Minibinder against a DUF6960 family protein: side-chain swaps at the interface

The binding site on this target, a DUF6960 family protein from Paenibacillaceae, asks for several kinds of chemistry at once. Exposed aromatic rings offer greasy surface, but acidic side chains sit close to them on one side and basic ones on another. Further along, a polar stretch offers hydrogen-bonding groups that lose their water when a binder covers them. A small helical binder has to cover the rings, match each charge with its opposite, and satisfy the polar groups, all from a few helix faces. Everything below, structures and outcomes alike, was computed rather than measured, so experiments might show something different.

Target sequence: MAGTWGIYPWFEEDGEELIDERHRDEFRRLKPYGKIFRCVGERDEFIEVQYNDHSYLVKPQLFKKVPTPKFNFGDTIRLRKKPEVIGTISEINWHNQTEKEMYFIEVDGKKKSSRYFSEDLISMEGE

Starting binder sequence: SNSMIEDLVESRADIFEDFVKEEGMKEDEALDMVKDMLANRVPEPQKKEALKILREEIKKRRQ

Predicted complex (target, then binder):
Amino acid sequence: MAGTWGIYPWFEEDGEELIDERHRDEFRRLKPYGKIFRCVGERDEFIEVQYNDHSYLVKPQLFKKVPTPKFNFGDTIRLRKKPEVIGTISEINWHNQTEKEMYFIEVDGKKKSSRYFSEDLISMEGE
Amino acid sequence: SNSMIEDLVESRADIFEDFVKEEGMKEDEALDMVKDMLANRVPEPQKKEALKILREEIKKRRQ
């Protein structure tokens, strides 16, 4: 489990007991549906999942593995069709129908409303 | 069974509004996501009807 990436498609009908009470309200406010988490470890009956710089303890039965995203939170990227536009990865979501990760980016501190797929972005990491 | 489908539809319509109003997601993208979230929780024979009810509920809320 540790080092894997996945979705956690939790809805209220699944039961709040699946989410550790210490971060339960924060997890609700996150709106976890579609978000891609990194599993960073296990603690007792829970796994620890990260979304950006926040962590949550959740029971593992809803965790569904996805391929490792090409880009990570905070990665600097440029747009393929507009290379002068440079941004950072702020959201990573899973699009079930196409089985692809989707990205939202920030440019000049503002989140853009468009979604991007990996082929729309060019990494600037390691430059 | 119909009341369960109606509960699920209401839940996904609420999520649709959160996506659009709180996260600024485009309506067609939000609709695609919540249709998938509903279909994954409904048995195959009922999926078509559930998705119809979801579309109707979202239309009702947008009036």

In the starting model, the binder's first helix placed Leu8 and Arg12 near the target's Glu13, with Arg12 also on Phe11. Ile15 covered the target's Phe11 and Tyr33, and Asp18 paired with its Lys31. Met25, in the loop after that helix, sat on the target's Phe104. From the second helix, Glu29 paired with the target's Arg115, Asp36 hydrogen-bonded to its Asn96, Met37 covered Phe11 and Tyr33, and Arg41 reached Glu13 and Asp14. This design was the first current lead.

The first candidate combined Ile15Arg and Asp36Ser. Ile15, on the first helix, lay against the target's Phe11 and Tyr33; Asp36, on the second, held its Asn96. Introducing the two swaps together was predicted to give much looser binding, and the starting design stayed the lead. The model could not place the variant reliably, so there were no new contacts to read. One plausible reason is that a charged arginine was a poor replacement for a greasy side chain against two rings, though the pair was never separated.

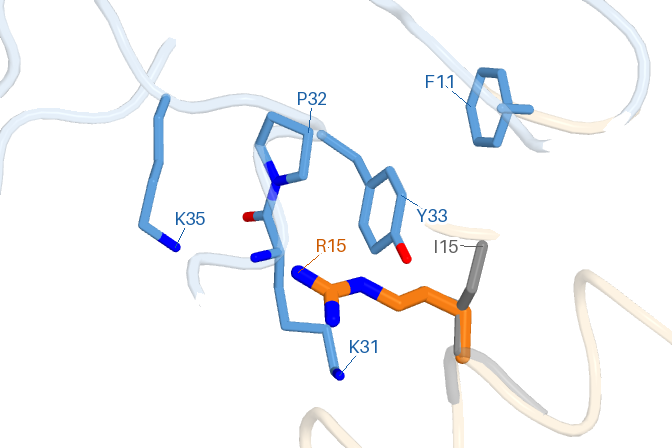
Close-up of Ile15Arg laid onto the earlier design's pose, with the old side chain in gray, the new one in orange and the target's Phe11, Lys31, Pro32, Tyr33 and Lys35 in blue. In every panel, a dashed line is a polar contact in that particular model; the text follows the consensus of the predictions, so the two can differ.

The next candidate carried one swap, Met37Phe, in the middle of the second helix, where the methionine covered the target's Phe11 and Tyr33. All told, the Met37Phe variant was predicted to bind the target much more strongly, and it became the current lead. Phe37 kept both contacts and added the target's Gly34. Elsewhere, binder Glu29 gained contact with Ser114, while binder Glu23 lost its salt bridge to Lys35. The gain probably reflects a flat aromatic ring suiting an aromatic patch.

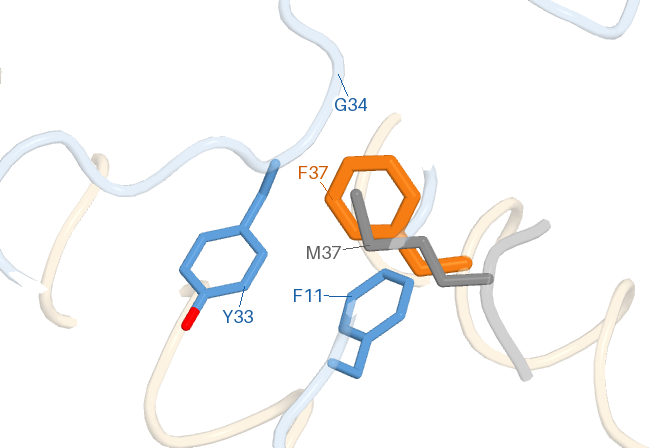
Close-up of Met37Phe beside the target's Phe11, Tyr33 and Gly34.

Gly24Leu came next, in the loop between the first two helices. The glycine made only slight contact with the target's Ser113. Introduced into the binder, Gly24Leu gave a predicted affinity that was severely compromised, so the lead did not change. No dependable pose came out of the model. Since the glycine did so little at the interface, the likelier problem is bulk: leucine may not fit where a residue with no side chain did.

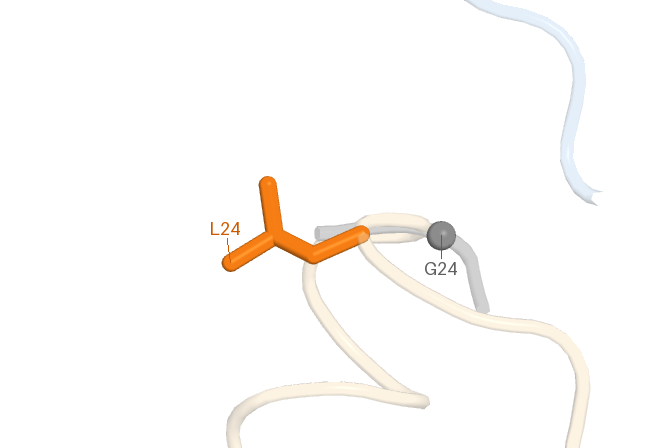
Close-up of Gly24Leu laid onto the earlier design's pose, with no target residue close enough to be drawn.

Another candidate paired Glu23Asp with Arg62Ser. In the current lead, Glu23, near the end of the first helix, sat close to the target's Glu91, a residue of like charge. Arg62, near the binder's far end, had no lasting target contact. Taken together, the swaps appeared to favor binding in the prediction, by a plain margin, and the pair was carried forward. Asp23 now formed a salt bridge with the target's Lys31, while Ser62 still touched nothing. Exchanging a like-charge neighbor for an opposite one may explain the gain, but Arg62Ser was not tested separately.

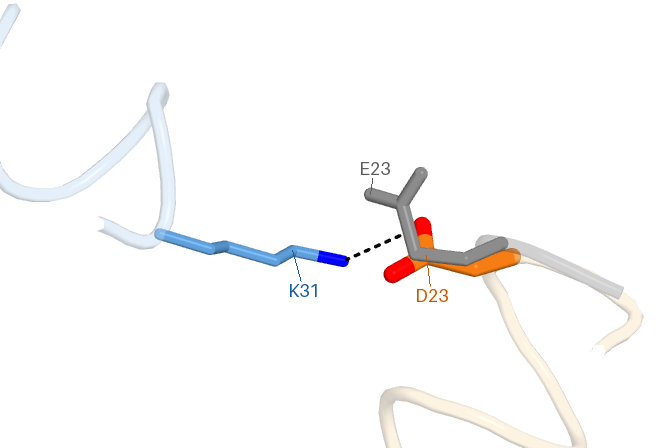
Close-up of Glu23Asp beside the target's Lys31.

Lys26Thr was tried alone in the loop, where the lysine lay along the target's Ser113 and Ser114. With this swap introduced, the model predicted looser binding, a plain loss, and the lead was kept. Thr26 touched only Ser113. Binder Glu29 lost Ser114 but gained a salt bridge to Arg115, while binder Asp32 and Asp36 lost contact with Arg115 and His95 respectively. Threonine's shorter side chain probably covered less of the serine pair.

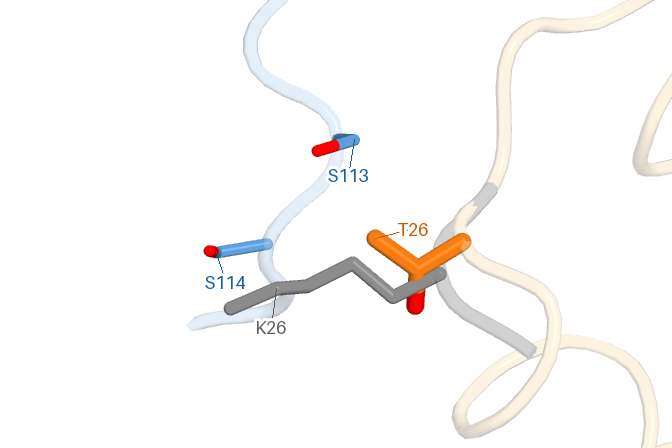
Close-up of Lys26Thr beside the target's Ser113 and Ser114.

The following candidate changed two arginines, Arg12Val and Arg41Asn. Arg12, on the first helix, covered the target's Phe11 and paired with Glu13. Arg41, on the second, also lay on Phe11, paired with Glu13 and Asp14, and hydrogen-bonded to the backbone of Pro9. All told, the double variant was predicted to bind the target much more weakly, leaving the lead in place. Its pose was too uncertain to give contacts. Both swaps removed a positive charge beside the target's acidic pair, which is a reasonable explanation, but their shares cannot be divided.

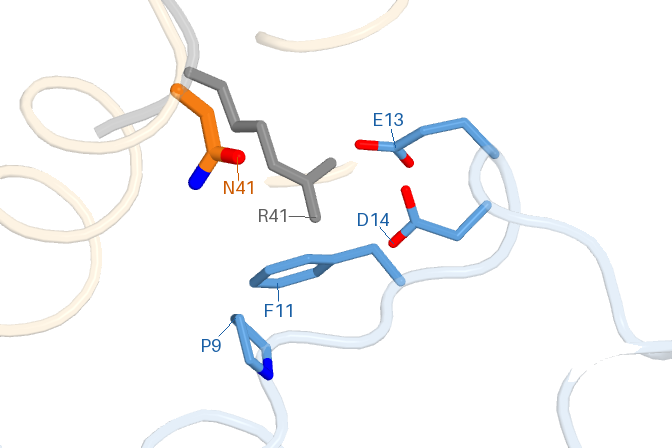
Close-up of Arg41Asn laid onto the earlier design's pose, with the target's Pro9, Phe11, Glu13 and Asp14.

Position 26 was revisited with Lys26Leu, alongside Glu22Ser. Lys26 still covered the target's Ser113 and Ser114, and Glu22, on the first helix, only brushed Lys31. Introduced into the binder, the pair gave a predicted affinity that was badly compromised, and it was not kept. Leu26 still covered both serines, and Ser22 still brushed Lys31. Farther off, binder Met33 lost Asn93 and binder Asn40 lost Asn96. Contacts at the swapped positions do not explain so large a drop.

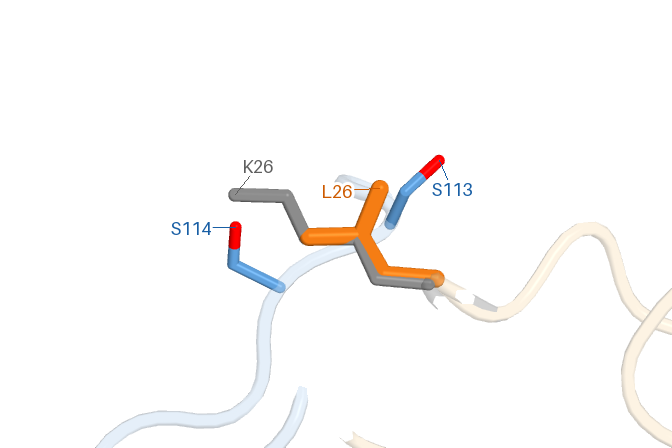
Close-up of Lys26Leu beside the target's Ser113 and Ser114.

Next came Asp36Leu with Phe37Leu, neighbors on the second helix. Asp36 now lay against the target's His95 and Asn96, with hydrogen bonds to the Asn96 side chain and to the backbone of Asn96 and Gln97. Phe37 covered Phe11, Tyr33 and Gly34. Taken as a pair, the swaps appeared to disfavor binding strongly in the prediction, and the lead stood. The model settled on no reliable pose. Leucine cannot make the side-chain hydrogen bonds that aspartate made, which may account for part of the loss.

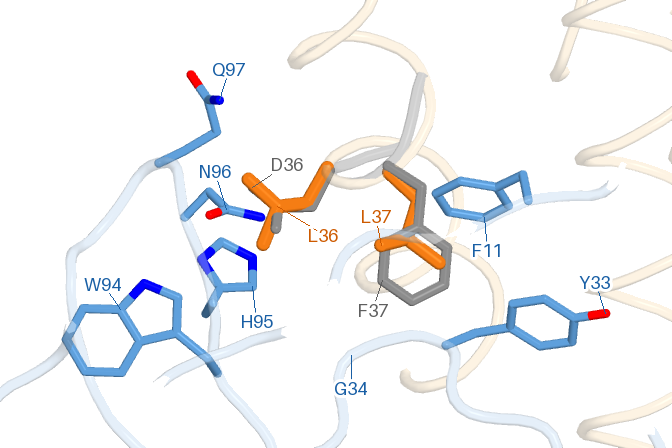
Close-up of Asp36Leu and Phe37Leu laid onto the earlier design's pose, with the target's Phe11, Tyr33, Gly34, Trp94, His95, Asn96 and Gln97.

Asp32Arg and Phe37Gly were then combined. Asp32, on the second helix, hydrogen-bonded to the target's His95 and formed a salt bridge with Arg115; Phe37 sat on the aromatic patch. With both introduced, the model predicted much looser binding, and neither was carried forward. Again the placement was too unsure to yield contacts. Arg32 would bring a positive charge toward the target's Arg115, and Gly37 would leave the rings uncovered; either could have done the damage.

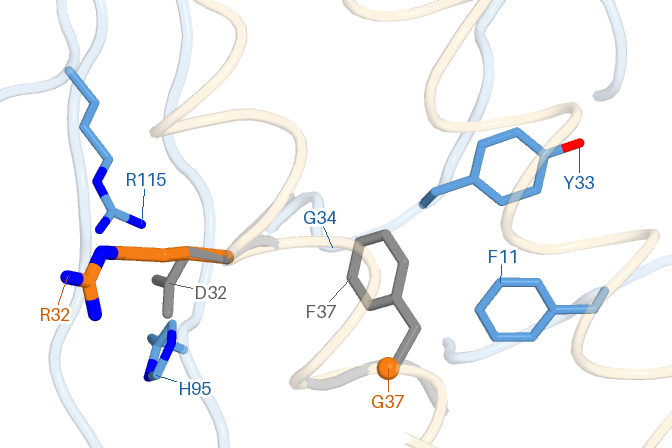
Close-up of Asp32Arg and Phe37Gly laid onto the earlier design's pose, with the target's Phe11, Tyr33, Gly34, His95 and Arg115.

Asp32Ser tested position 32 by itself, with the aspartate still bonded to the target's His95 and Arg115. All told, the Asp32Ser variant was predicted to bind the target much more weakly, and the lead was unchanged. Ser32 formed a hydrogen bond to Gln97 instead. Binder Lys26 lost Ser113, and binder Glu29 lost both Ser114 and its hydrogen bond to the Arg115 backbone. Serine is neutral, so the lost charge pairing with Arg115 is the likeliest cause.

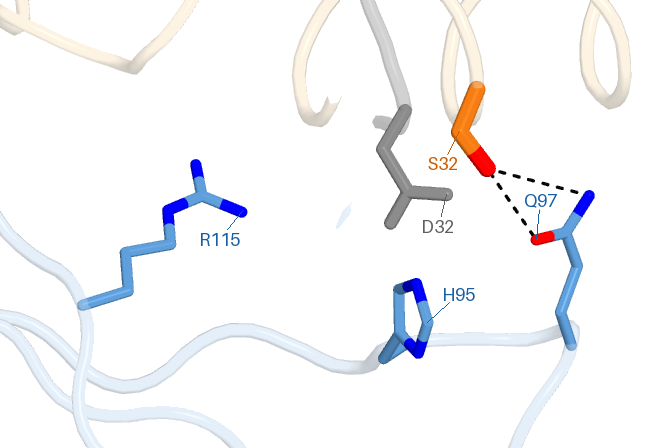
Close-up of Asp32Ser beside the target's His95, Gln97 and Arg115.

A further candidate joined Glu29Asp to Asp32Gly. Glu29, early in the second helix, touched the target's Ser114 and Arg115 and hydrogen-bonded to the latter's backbone; Asp32 held His95 and Arg115. Introduced together, the swaps gave a predicted affinity that was heavily compromised, so the lead remained. Asp29 did form a salt bridge with Arg115, but lost Ser114, and Gly32 only grazed Gln97. Binder Met33 and Asp36 also lost contacts. Glycine has no side chain to replace aspartate's bonds, a likely contributor, though the swaps were not separated.

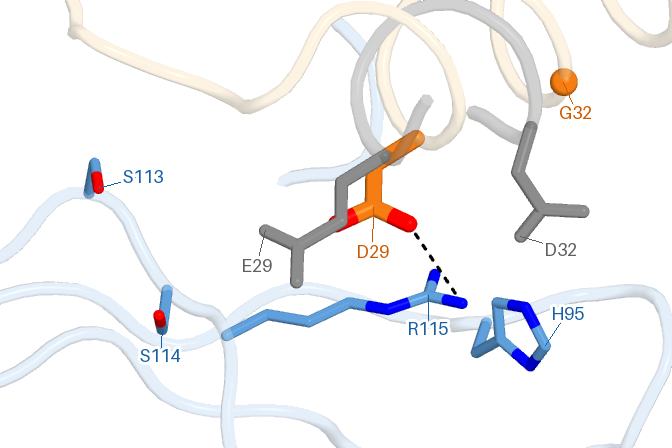
Close-up of Glu29Asp and Asp32Gly beside the target's His95, Ser113, Ser114 and Arg115.

Phe19Tyr and Ala39Leu formed the next pair. Phe19, on the first helix, lay on the target's Tyr33; Ala39, on the second, lightly touched Gln97. Taken together, they appeared to favor binding in the prediction, by a plain margin, and became part of the current lead. Tyr19 made only light contact with Lys31 and Tyr33, whereas Leu39 settled against Gln97. The larger side chain at 39 may have helped by covering more surface, but neither swap was tested alone.

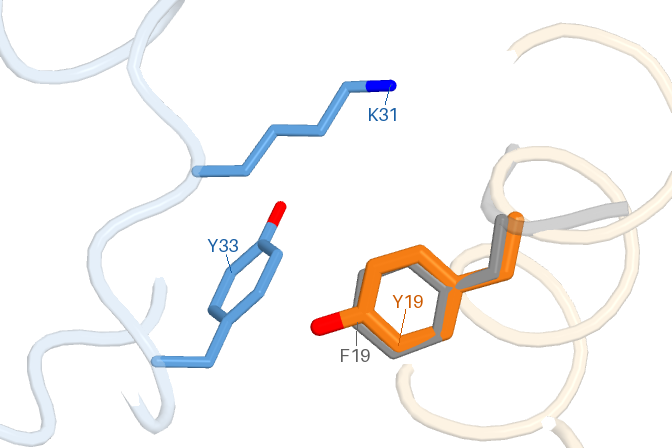
Close-up of Phe19Tyr beside the target's Lys31 and Tyr33.

Glu10Arg was then tried with Arg41Lys. Glu10, on the first helix, had no lasting target contact, while Arg41 held the target's Pro9 backbone, Phe11, Glu13 and Asp14. With the pair introduced, the model predicted steady binding, and the lead was not replaced. Arg10 touched nothing. Lys41 kept the backbone hydrogen bond, lay on Pro9 and Phe11, and paired with Asp14 but no longer with Glu13. Binder Lys26 lost Ser114. Keeping the positive charge at 41 probably preserved most of what mattered there.

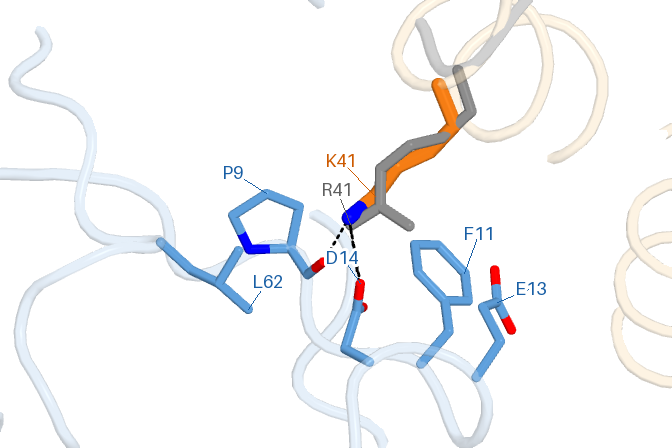
Close-up of Arg41Lys, from the candidate with Glu10Arg, beside the target's Pro9, Phe11, Glu13, Asp14 and Leu62.

Arg41Lys appeared again, this time with Phe16Tyr. Phe16, on the first helix, had no lasting target contact, and Arg41 made the same bonds as before. All told, this variant was predicted to bind the target no differently, and the lead was retained. Tyr16 stayed clear of the target. Lys41 again kept the Pro9 backbone, Phe11 and Asp14 but dropped Glu13, while binder Tyr19 lay more firmly on Tyr33. The retained positive charge again fits the result.

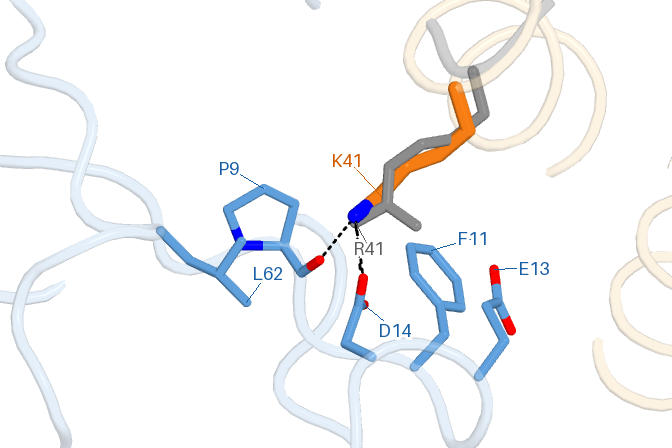
Close-up of Arg41Lys, from the candidate with Phe16Tyr, beside the target's Pro9, Phe11, Glu13, Asp14 and Leu62.

The candidate after that combined Asp18Ala and Tyr19Asn on the first helix. Asp18 formed a salt bridge with the target's Lys31, and Tyr19 lightly touched Lys31 and Tyr33. Introduced into the binder, the swaps gave a predicted affinity that was severely compromised, and they were dropped. The model offered no pose worth interpreting. Alanine cannot pair with a lysine, which may be part of the reason, but the two effects remain entangled.

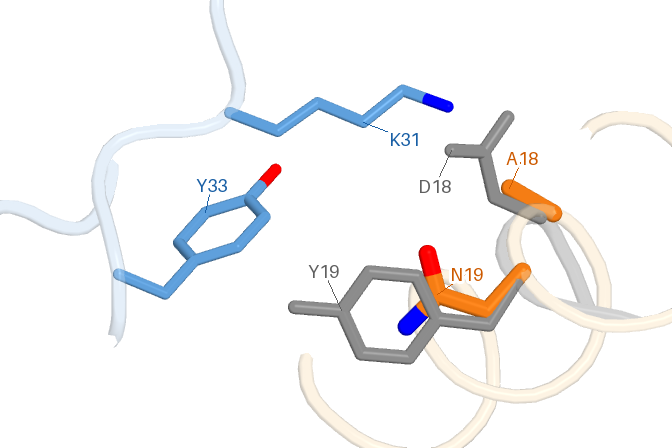
Close-up of Asp18Ala and Tyr19Asn laid onto the earlier design's pose, with the target's Lys31 and Tyr33.

Tyr19Arg and Asp23Asn followed. Tyr19 was still a light contact for the target's Lys31 and Tyr33, and Asp23 formed a salt bridge with Lys31. Taken together, the swaps appeared to disfavor binding strongly in the prediction, so the lead held. No trustworthy placement emerged. The pair added a positive charge and removed a negative one near the target's lysine, a plausible source of trouble, though not one that can be pinned to either position.

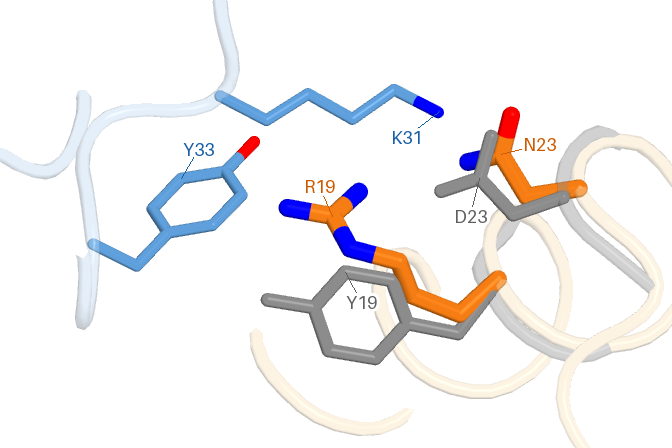
Close-up of Tyr19Arg and Asp23Asn laid onto the earlier design's pose, with the target's Lys31 and Tyr33.

Asp36Glu and Leu39Met were also tried together. Asp36 held the target's His95, Asn96 and Gln97 as before, and Leu39 lay on Gln97. With both introduced, the model predicted much looser binding, and the lead was left as it stood. The pose was not reliable enough to show why. Glutamate keeps the charge but is longer, so it may not fit the same polar contacts; Leu39Met could also have contributed.

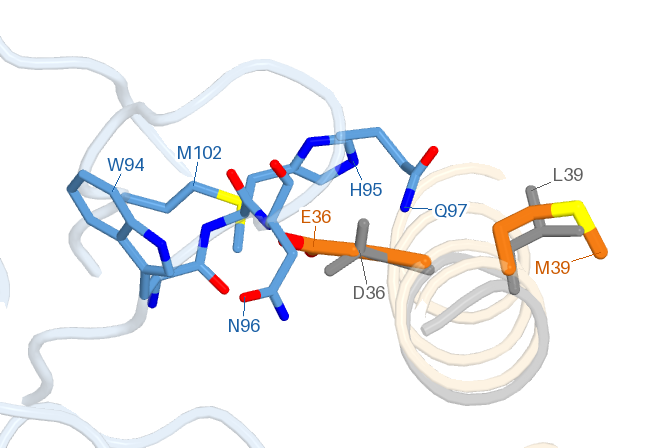
Close-up of Asp36Glu and Leu39Met laid onto the earlier design's pose, with the target's Trp94, His95, Asn96, Gln97 and Met102.

The overall best was therefore the lead set by Phe19Tyr and Ala39Leu, which also carried Met37Phe, Glu23Asp and Arg62Ser. It was predicted to bind much more strongly than the starting design, through a confidently modelled interface.

Final binder sequence: SNSMIEDLVESRADIFEDYVKEDGMKEDEALDMVKDFLLNRVPEPQKKEALKILREEIKKRSQ

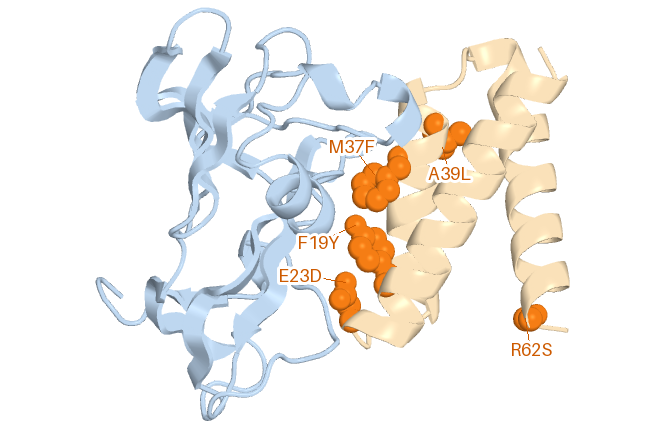
The whole final complex, with the target in pale blue, the binder in pale orange and the side chains that differ from the start as orange spheres.

What this target wants from a binder, as far as the predictions go, is an aromatic center framed by matched charges. They favor phenylalanine at 37, over the target's Phe11, Tyr33 and Gly34; methionine there was predicted weaker, and leucine and glycine did poorly, though only in pairs. A greasy residue at 15 suits the same rings, with arginine a doubtful choice.

Around that center, position 32 calls for aspartate facing the target's Arg115 and His95, and this is the better-supported charge lesson because serine alone was predicted to cost a great deal. Position 41 needs a positive side chain near Glu13 and Asp14: lysine served about as well as arginine, while asparagine appeared only in a failing pair. Acidic residues at 18 and 23 suit the target's Lys31, and aspartate at 36 suits the polar stretch at 95 to 97, but every test of replacing these aspartates involved a second swap.

In the loop, the predictions favor keeping Gly24 and Lys26. Leucine at 39 and tyrosine at 19 belong to the best design, without proof of which one helped. The things to avoid are bulk at 24, lost or reversed charge at 32, and, more tentatively, uncharged side chains at 41 or any substitute for aspartate at 36.